# Shaping a minibinder against an Imm-5-like domain

A tryptophan stands out from a helix of this target, an Imm-5-like domain-containing protein. Around it lie other aromatic rings, several lysines and arginines, and a long N-terminal loop. The binder has 92 residues, arranged as three helices and a tail.

Target sequence: MNIYAYQRPTGEIQDIPALRKKYISIFETKDKIQIARFGLLYGQHILDITDTKPNTEITLAFEAIQEWIDGKVNYHKARNISFRHLYNMDAREEKEIIEKKIYKIIGQIASIPHVKAHGLWATDFAITLINRMYPNNLDEVQRERLKQIELIMNV

Starting binder: SAAEKEIIEDVYEALYYAEAAIPEVLRKLDKKGEKMTEEQIAVLIKFIKAQAELRKLVDAGDLSGAAKSKKELEQLMEELEDLAFEDDDDEQ

Predicted starting complex, target first:
Amino acid sequence: MNIYAYQRPTGEIQDIPALRKKYISIFETKDKIQIARFGLLYGQHILDITDTKPNTEITLAFEAIQEWIDGKVNYHKARNISFRHLYNMDAREEKEIIEKKIYKIIGQIASIPHVKAHGLWATDFAITLINRMYPNNLDEVQRERLKQIELIMNV
Amino acid sequence: SAAEKEIIEDVYEALYYAEAAIPEVLRKLDKKGEKMTEEQIAVLIKFIKAQAELRKLVDAGDLSGAAKSKKELEQLMEELEDLAFEDDDDEQ
């Protein structure tokens, strides 16, 4: 069971709890390899909706996840990219802030081989990205949560 | 200022991650049926204390202290995941 208690100083996270609960119900039926496959699809989706070209670290992270899925490496390869290169970027401008959120999401995804729950946490961080990109816009939150449900259903 | 809002946002995301991770750590340890090692207990206690300290610093408006405490919390989170989930390769 996960506790959803995040609050920003300027307000609460803007989410649709019923859709999050739907995602969780499906997520709990999937094994870690299926969630890693979801992570690859969802990571690409995040890059697509933010019009972001992957840099070297993101590319290496996706490759490490695929290698883990293929049984070629253990989880440490992707996890080290997550915590050492993606998760803890500095941000000093608005563009850098959104880019930092992208990296945190991809960093969560790259930790899925270690702990399956990162597949849930990545989708929650993605909603904070949507809140930043589209303030006070539950239609965009709904669109994103439905996309998460679509992708997790098909793995 | 924009820089101050960014620090606060980073801190609240770190607190969210910490709050989400504790139940997963406890659930993993419960599934094993093993009692926690002294090392696991010590790191878990440090992590919970760091989380509480970070919240206290934010509530007090001490943004410089909060930024430093966030780094410590993130480092303890990495350590806690390593100790609690070291055997997750068995789930593969």
């Amino acid at each position: 069971m996960n506790i959803y208690a995040y609050q920003r100083p300027t307000g609460e996270i803007q989410d649709i709890p019923a859709l999050r609960k739907k995602y969780i119900s499906i997520f709990e039926t999937k094994d870690k390899i299926q969630i890693a496959r979801f992570g690859l699809l969802y990571g690409q989706h995040i890059l697509d909706i933010t019009d972001t070209k992957p840099n070297t670290e993101i590319t290496l992270a996706f490759e490490a996840i695929q290698e883990w899925i293929d049984g070629k490496v253990n989880y440490h390869k992707a996890r080290n990219i997550s915590f050492r290169h993606l998760y803890n970027m500095d941000a000093r401008e608005e563009k850098e802030i959104i880019e930092k959120k992208i990296y945190k999401i991809i960093g969560q995804i790259a930790s899925i081989p270690h702990v399956k729950a990162h597949g849930l946490w990545a989708t929650d961080f993605a909603i904070t990205l949507i809140n930043r990109m589209y303030p006070n816009n539950l239609d965009e939150v709904q669109r994103e949560r439905l996309k998460q449900i679509e992708l997790i259903m098909n793995v | 200022s924009a820089a101050e809002k960014e620090i606060i946002e980073d801190v609240y995301e770190a607190l969210y991650y910490a709050e989400a991770a504790i139940p997963e750590v406890l659930r993993k340890l419960d599934k094993k049926g093993e009692k926690m090692t002294e090392e696991q207990i010590a790191v878990l206690i440090k992590f919970i204390k760091a989380q509480a300290e970070l919240r206290k610093l934010v509530d007090a408006g001490d943004l410089s202290g909060a930024a430093k405490s966030k780094k410590e919390l993130e480092q303890l989170m990495e350590e806690l995941e390593d100790l609690a989930f070291e055997d997750d390769d068995d789930e593969q």

All structures and binding effects described here come from computation, and none has been measured. Each candidate adds mutations to the baseline, the best binder so far, and they are kept only if it becomes the new baseline. Mutated residues always belong to the binder, and the partners they touch belong to the target.

## The first helix and the aromatic patch

Problem: Glu6 rests on target Ile97 and Glu24 on Ala117, while Pro23 has no steady partner. What does E6A+P23G+E24R do?

Solution: Predicted binding is sharply reduced, and no reliable pose emerges. Trading acids for alanine and arginine may suit this basic surface poorly, but the mutations cannot be judged separately.

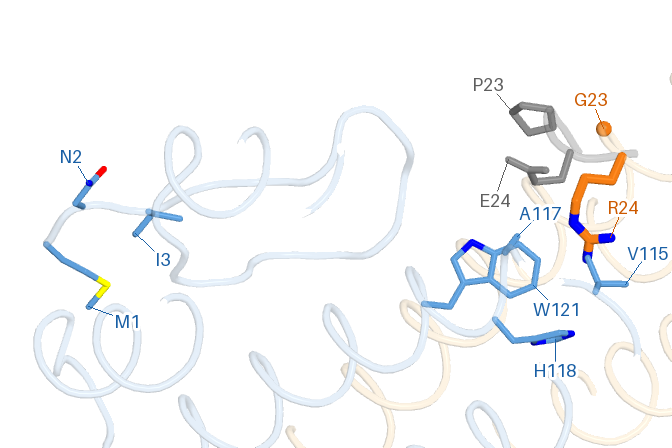
E24R and P23G near target Ile3, Ala117 and Trp121, with old side chains gray, new ones orange and target residues blue. The close-ups each come from a single predicted structure, whose polar contacts are dashed; a bond that most other predictions lack is treated as absent in the text.

Problem: Tyr17 lies against target Tyr87, His118 and Trp121. In the tail, Glu86 grazes Tyr75 and Glu91 grazes Lys32. How does Y17L+E86D+E91N fare?

Solution: Predicted binding is improved, making this the baseline. Leu17 packs against Gln108, Trp121 and Phe125, perhaps fitting between the rings better than tyrosine. Asp86 stays peripheral, but Asn91 hydrogen-bonds to the backbone of Trp68 and Ile69, so the tail may share the credit.

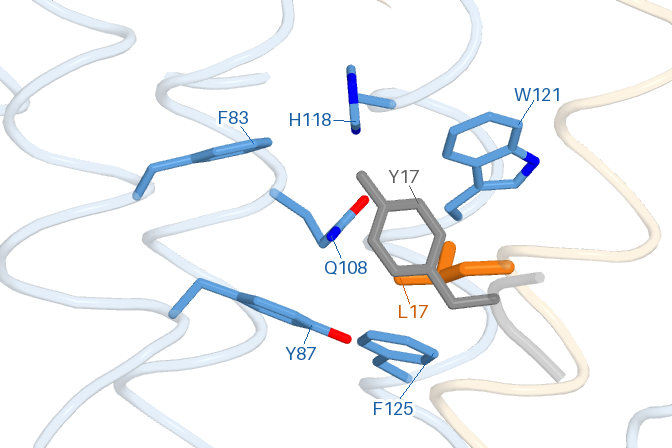
Y17L among target Tyr87, Gln108, Trp121 and Phe125.

## Acidic side chains and their neighbours

Problem: Glu13 forms salt bridges with target Lys101 and Lys104, touches Phe125 and hydrogen-bonds to Thr128. Glu74 leans on Tyr87, and Asp86 brushes Tyr75. What follows from E13Q+E74D+D86E?

Solution: The modelled interaction gets much weaker, with no dependable pose. Glutamine keeps glutamate's shape but cannot form salt bridges, a plausible cause, though shortening residue 74 may also matter.

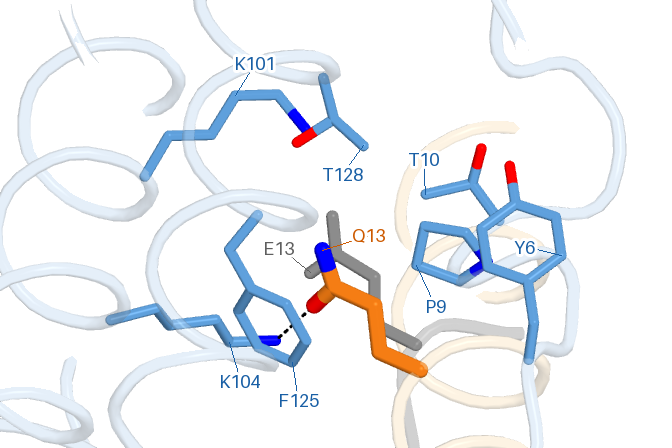
E13Q beside target Lys101, Lys104 and Thr128.

Problem: Glu6 touches target Ile97, and Tyr16 packs on Ala5 and Phe125 while hydrogen-bonding to Asp124. Glu81 and Asp82 pair with Arg79, and Glu81 also bonds to His118. What about E6K+Y16W+E81I+D82Q?

Solution: This candidate badly underperforms in silico and cannot be placed with confidence. It removes both the acids facing Arg79 and the hydroxyl suited to Asp124, and either loss could contribute.

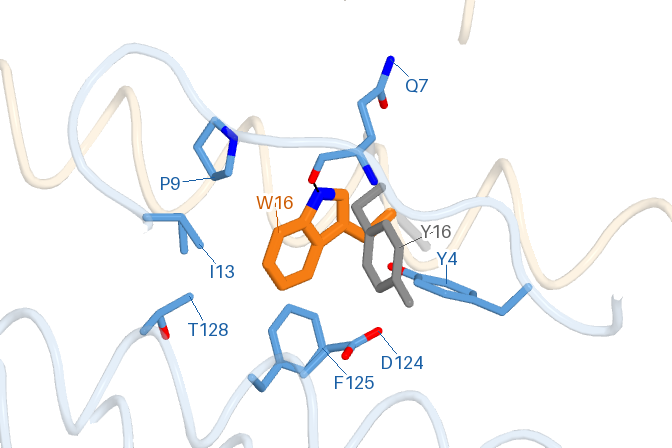
Y16W near target Pro9, Asp124 and Phe125.

Problem: Tyr12 packs against target Arg8, Glu13 bridges Lys101 and Lys104, and Asp90 skims Lys32 and Trp68. How does Y12D+E13D+D90S compare?

Solution: The predicted effect is positive, and these mutations join the baseline. Asp12 nestles against Pro9 and Thr10, hydrogen-bonding to the threonine's side chain and backbone. Asp13 retains Lys104 and Phe125, while Ser90 remains marginal. The new bonds to the loop are the likeliest benefit.

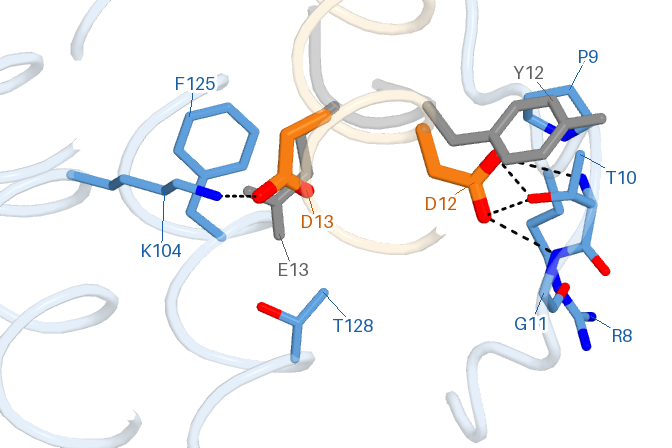
E13D and Y12D with target Arg8, Pro9, Thr10 and Lys104.

Problem: Glu19 touches target Ala5, Ala20 sits on Trp121, Glu81 engages Arg79 and His118, and Phe85 covers His114 and Val115. What does E19D+A20P+E81G+F85K bring?

Solution: Predicted binding is greatly reduced, leaving no trustworthy pose. Proline and glycine tend to destabilize helices, and a salt bridge and an aromatic ring go too, so several explanations fit.

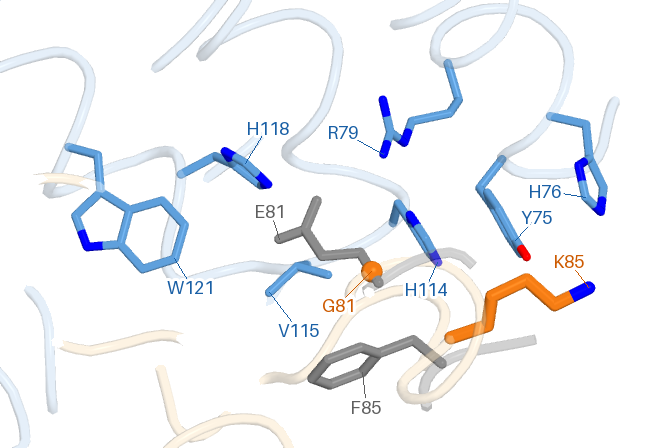
E81G and F85K overlaid on the baseline's pose, near target Arg79, His114 and Val115.

## Trp121 and the target's N-terminal loop

Problem: Ala21 only just reaches target Trp121, Glu24 rests on Ala117, Lys70 has no steady partner, and Gln92 grazes Ile33. What happens with A21V+E24H+K70R+Q92N?

Solution: The modelled interaction gets stronger, so this becomes the baseline. Val21 packs on Trp121. His24 touches Ile3, Ala117 and Trp121 and hydrogen-bonds to Ile3's backbone. Arg70 and Asn92 make no lasting contact here, which suggests that fuller coverage around the tryptophan helps.

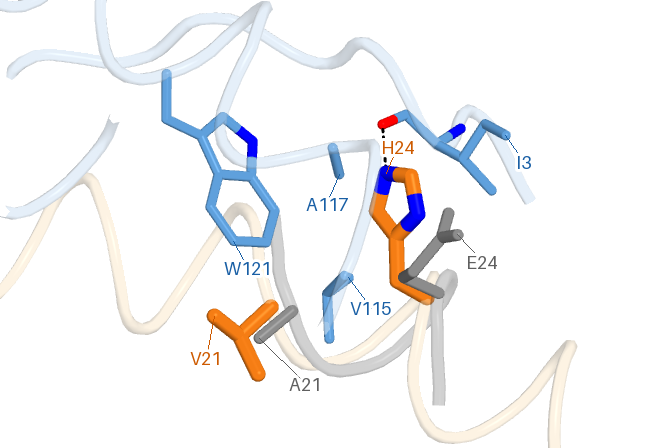
E24H and A21V beside target Ile3, Ala117 and Trp121.

Problem: Glu9 touches target Ile97 and pairs with Lys101 and Arg132. In the current baseline, Asp13 pairs with Arg8, Lys101 and Lys104, and Glu19 has no steady partner. How does E9D+D13E+E19K perform?

Solution: It underperforms in silico. Asp9 keeps only Lys101, Glu13 gains Thr128 but loses Arg8, and Lys19 touches Gln7. Side-chain length may decide which arginines these acids can pair with.

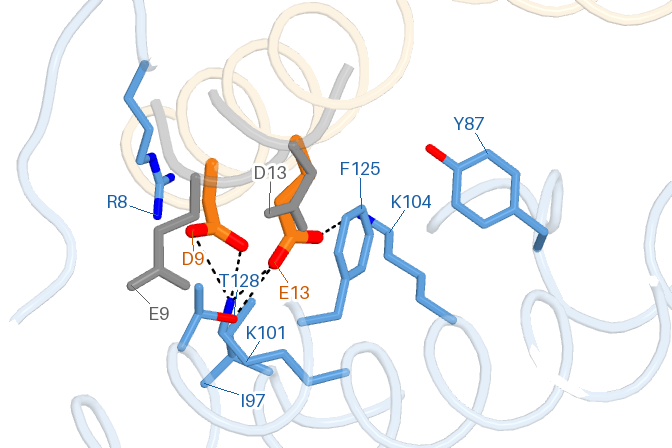
D13E and E9D near target Arg8, Ile97, Lys101 and Lys104.

Problem: Val11 makes no steady contact. Asp12 bonds to target Thr10 and now shares Arg8 with Asp13, while His24 holds Ile3, Ala117 and Trp121. What comes of V11A+D12N+D13E+H24Q?

Solution: The predicted effect is negative. Ala11 stays clear of the target and Gln24 reproduces histidine's contacts, but Asn12 loses the Thr10 hydrogen bonds, and neither it nor Glu13 pairs with Arg8. A looser hold on the loop is the probable cause.

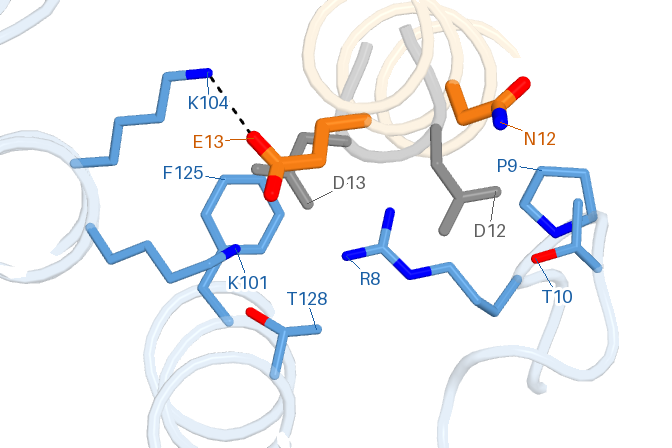
D13E and D12N with target Arg8, Thr10 and Lys104.

## Salt bridges and the rim of the site

Problem: Glu74, on the third helix, packs against target Tyr87. What does E74H do alone?

Solution: Predicted binding is reduced. His74 keeps Tyr87 and adds Phe83, so the contacts do not explain the decline.

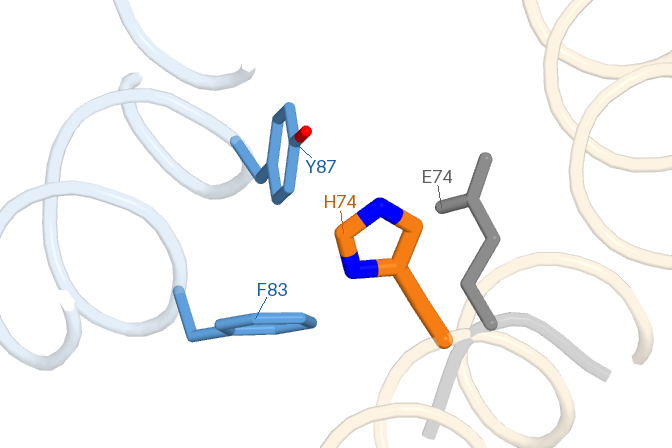
E74H next to target Phe83 and Tyr87.

Problem: Asp10 pairs with target Lys100 and Lys104, Leu15 rests on Pro9, and Asp82 pairs with Arg79. How does D10L+L15M+D82M turn out?

Solution: The modelled interaction gets far weaker, and no convincing pose is found. Hydrophobic replacements probably leave the target's positive charges without partners, though Met15 may contribute.

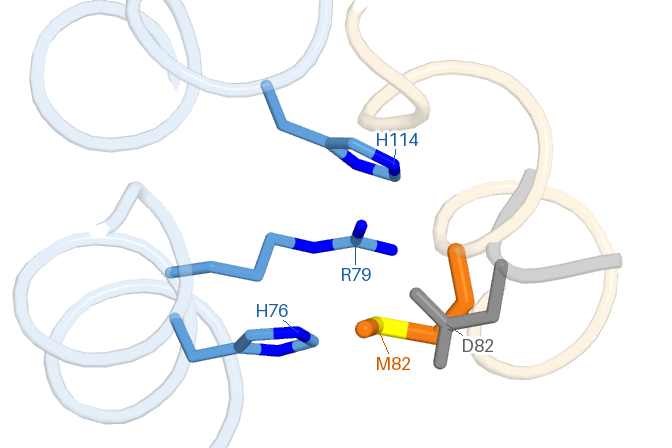
D82M overlaid on the baseline's pose, near target His76, Arg79 and His114.

Problem: Asp12 grips target Arg8 and Thr10, Pro23 lies on Met1 and Ile3, Glu74 touches Tyr87, and Asp82 pairs with Arg79. What results from D12H+P23A+E74D+D82R?

Solution: The predicted effect is strongly negative, and the binder shifts position. His12 touches only Gly11, while the other new residues merely graze the target. Arg82 puts a positive charge beside Arg79, so repulsion may compound the lost loop bonds.

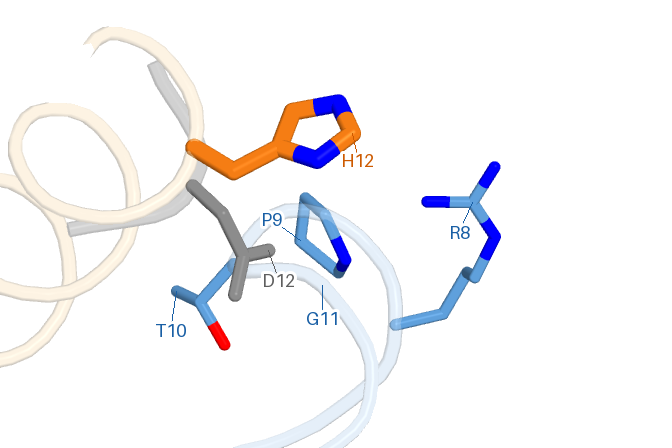
D12H beside target Arg8, Pro9, Thr10 and Gly11.

Problem: Val21 packs on target Trp121, Pro23 on Met1 and Ile3, and Lys71 forms a salt bridge with target Asp90. What does V21I+P23F+K71E change?

Solution: Predicted binding is reduced. Ile21 still meets Trp121, but Phe23 scarcely reaches Ile3 and Glu71 has no partner. The binder's His24 also lets go of Ile3, suggesting that a disturbed N-terminal contact adds to the lost salt bridge.

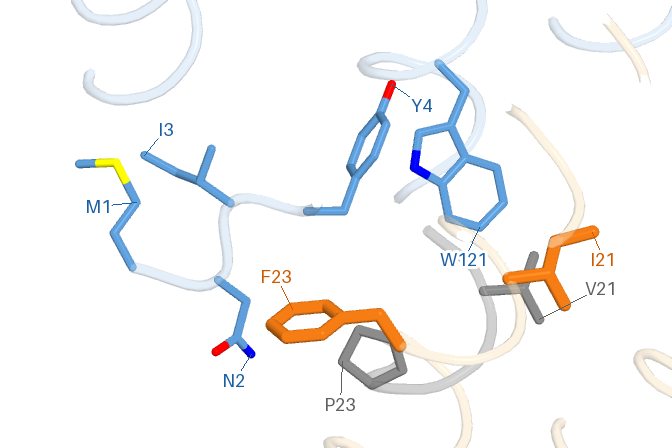
P23F and V21I near target Met1, Ile3 and Trp121.

Problem: Asp13 pairs with target Arg8, Lys101 and Lys104, Ala20 sits on Trp121, Glu81 engages Arg79 and His118, and Asn92 has no steady partner. How does D13N+A20G+E81K+N92V do?

Solution: It heavily underperforms in silico, without a credible pose. Neutralizing residue 13 and reversing the charge facing Arg79 are both suspects, as is losing alanine's methyl group over Trp121.

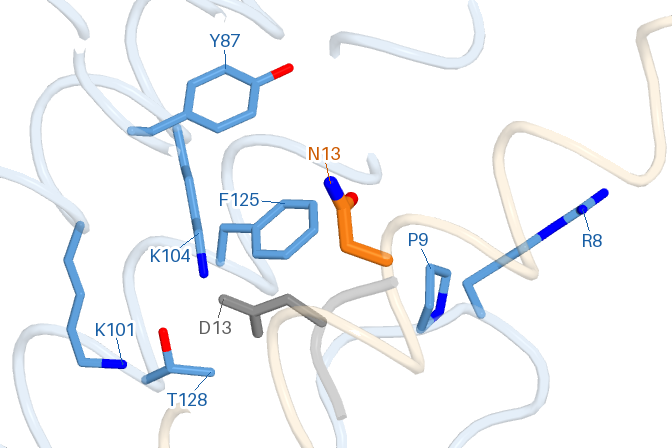
D13N among target Arg8, Lys101 and Lys104.

## Packing along the first helix

Problem: Asp13 lies among target Arg8, Lys101 and Lys104, Leu15 touches Pro9, and Val21 touches Trp121. What is the effect of D13I+L15F+V21L?

Solution: Predicted binding is steeply reduced, and the pose is unreliable. Isoleucine cannot balance the surrounding positive charges, a likely problem, although this candidate cannot separate it from the bulkier residues at 15 and 21.

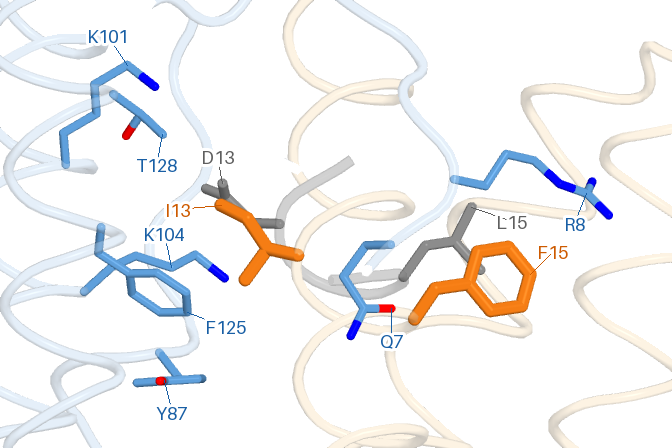
D13I and L15F near target Arg8, Lys101 and Lys104.

Problem: Val21 packs against target Trp121. What does V21L do by itself?

Solution: The modelled interaction gets stronger, and Leu21 enters the baseline. It still packs on Trp121, and the binder's Glu81 gains contact with His114 and Val115. Leucine's longer reach and greater preference for helices may both help. The previous candidate's loss therefore points to D13I, L15F or both.

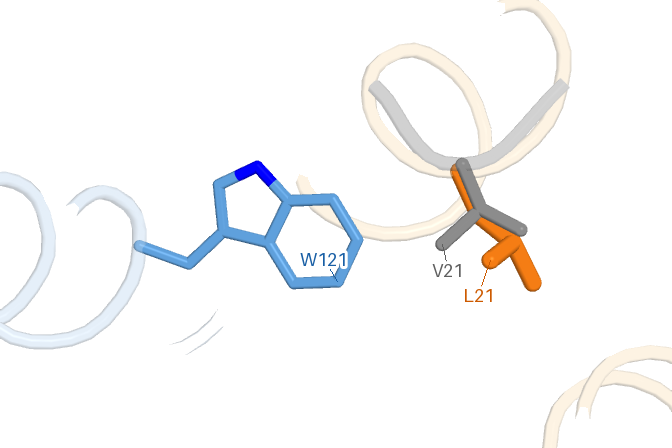
V21L against target Trp121.

Problem: Pro23 rests on target Met1 and Ile3. How does P23A fare alone?

Solution: The predicted effect is negative. Ala23 touches the same residues, but the binder's His24 loses its hydrogen bond to Ile3's backbone. Proline's rigid ring may help align that neighbour.

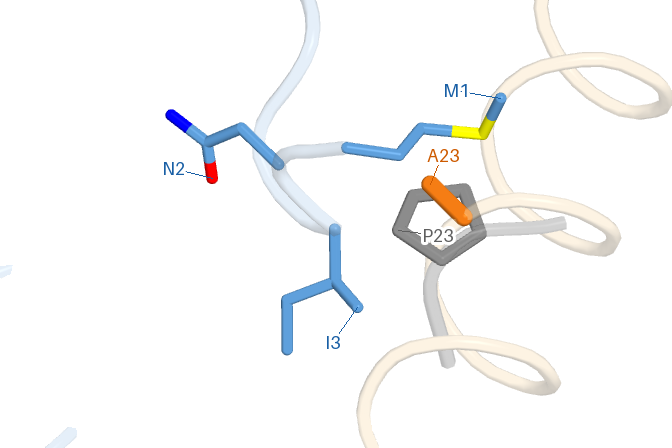
P23A beside target Met1, Asn2 and Ile3.

## The whole interface

The best design is the baseline reached with V21L. It carries Y12D+E13D+Y17L+A21L+E24H+K70R+E86D+D90S+E91N+Q92N, has a confidently modelled interface, and far outperforms the starting binder in silico.

Final binder: SAAEKEIIEDVDDALYLAEALIPHVLRKLDKKGEKMTEEQIAVLIKFIKAQAELRKLVDAGDLSGAAKSRKELEQLMEELEDLAFDDDDSNN

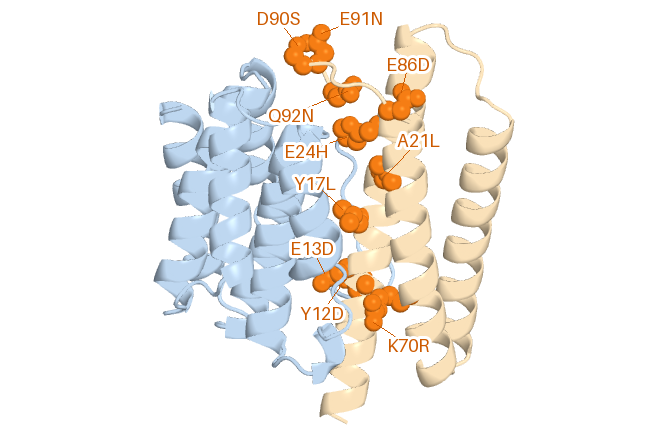
The final complex, with the target pale blue, the binder pale orange and side chains that differ from the start as orange spheres.

The predictions favor a hydrophobic face over target Trp121 and Phe125, built from the binder's Tyr16, Leu17, Ala20 and Leu21, with Tyr16 also hydrogen-bonding to Asp124. Beside it, Pro23 and His24 hold the target's N-terminus, and Phe85 covers His114 and Val115.

Around that core, they favor acids. The binder's Asp12 and Asp13 meet target Arg8, and Asp12 also bonds to Thr10. Glu9, Asp10 and Asp13 face the basic patch of Lys100, Lys101, Lys104 and Arg132. Glu81 and Asp82 pair with Arg79, and Glu74 pairs with Arg92 in the final model.

The predictions argue against neutralizing or reversing these acids, putting glycine or proline at position 20, and replacing Pro23. Only V21L, E74H and P23A are tested alone, so the other preferences are inferred from groups of mutations.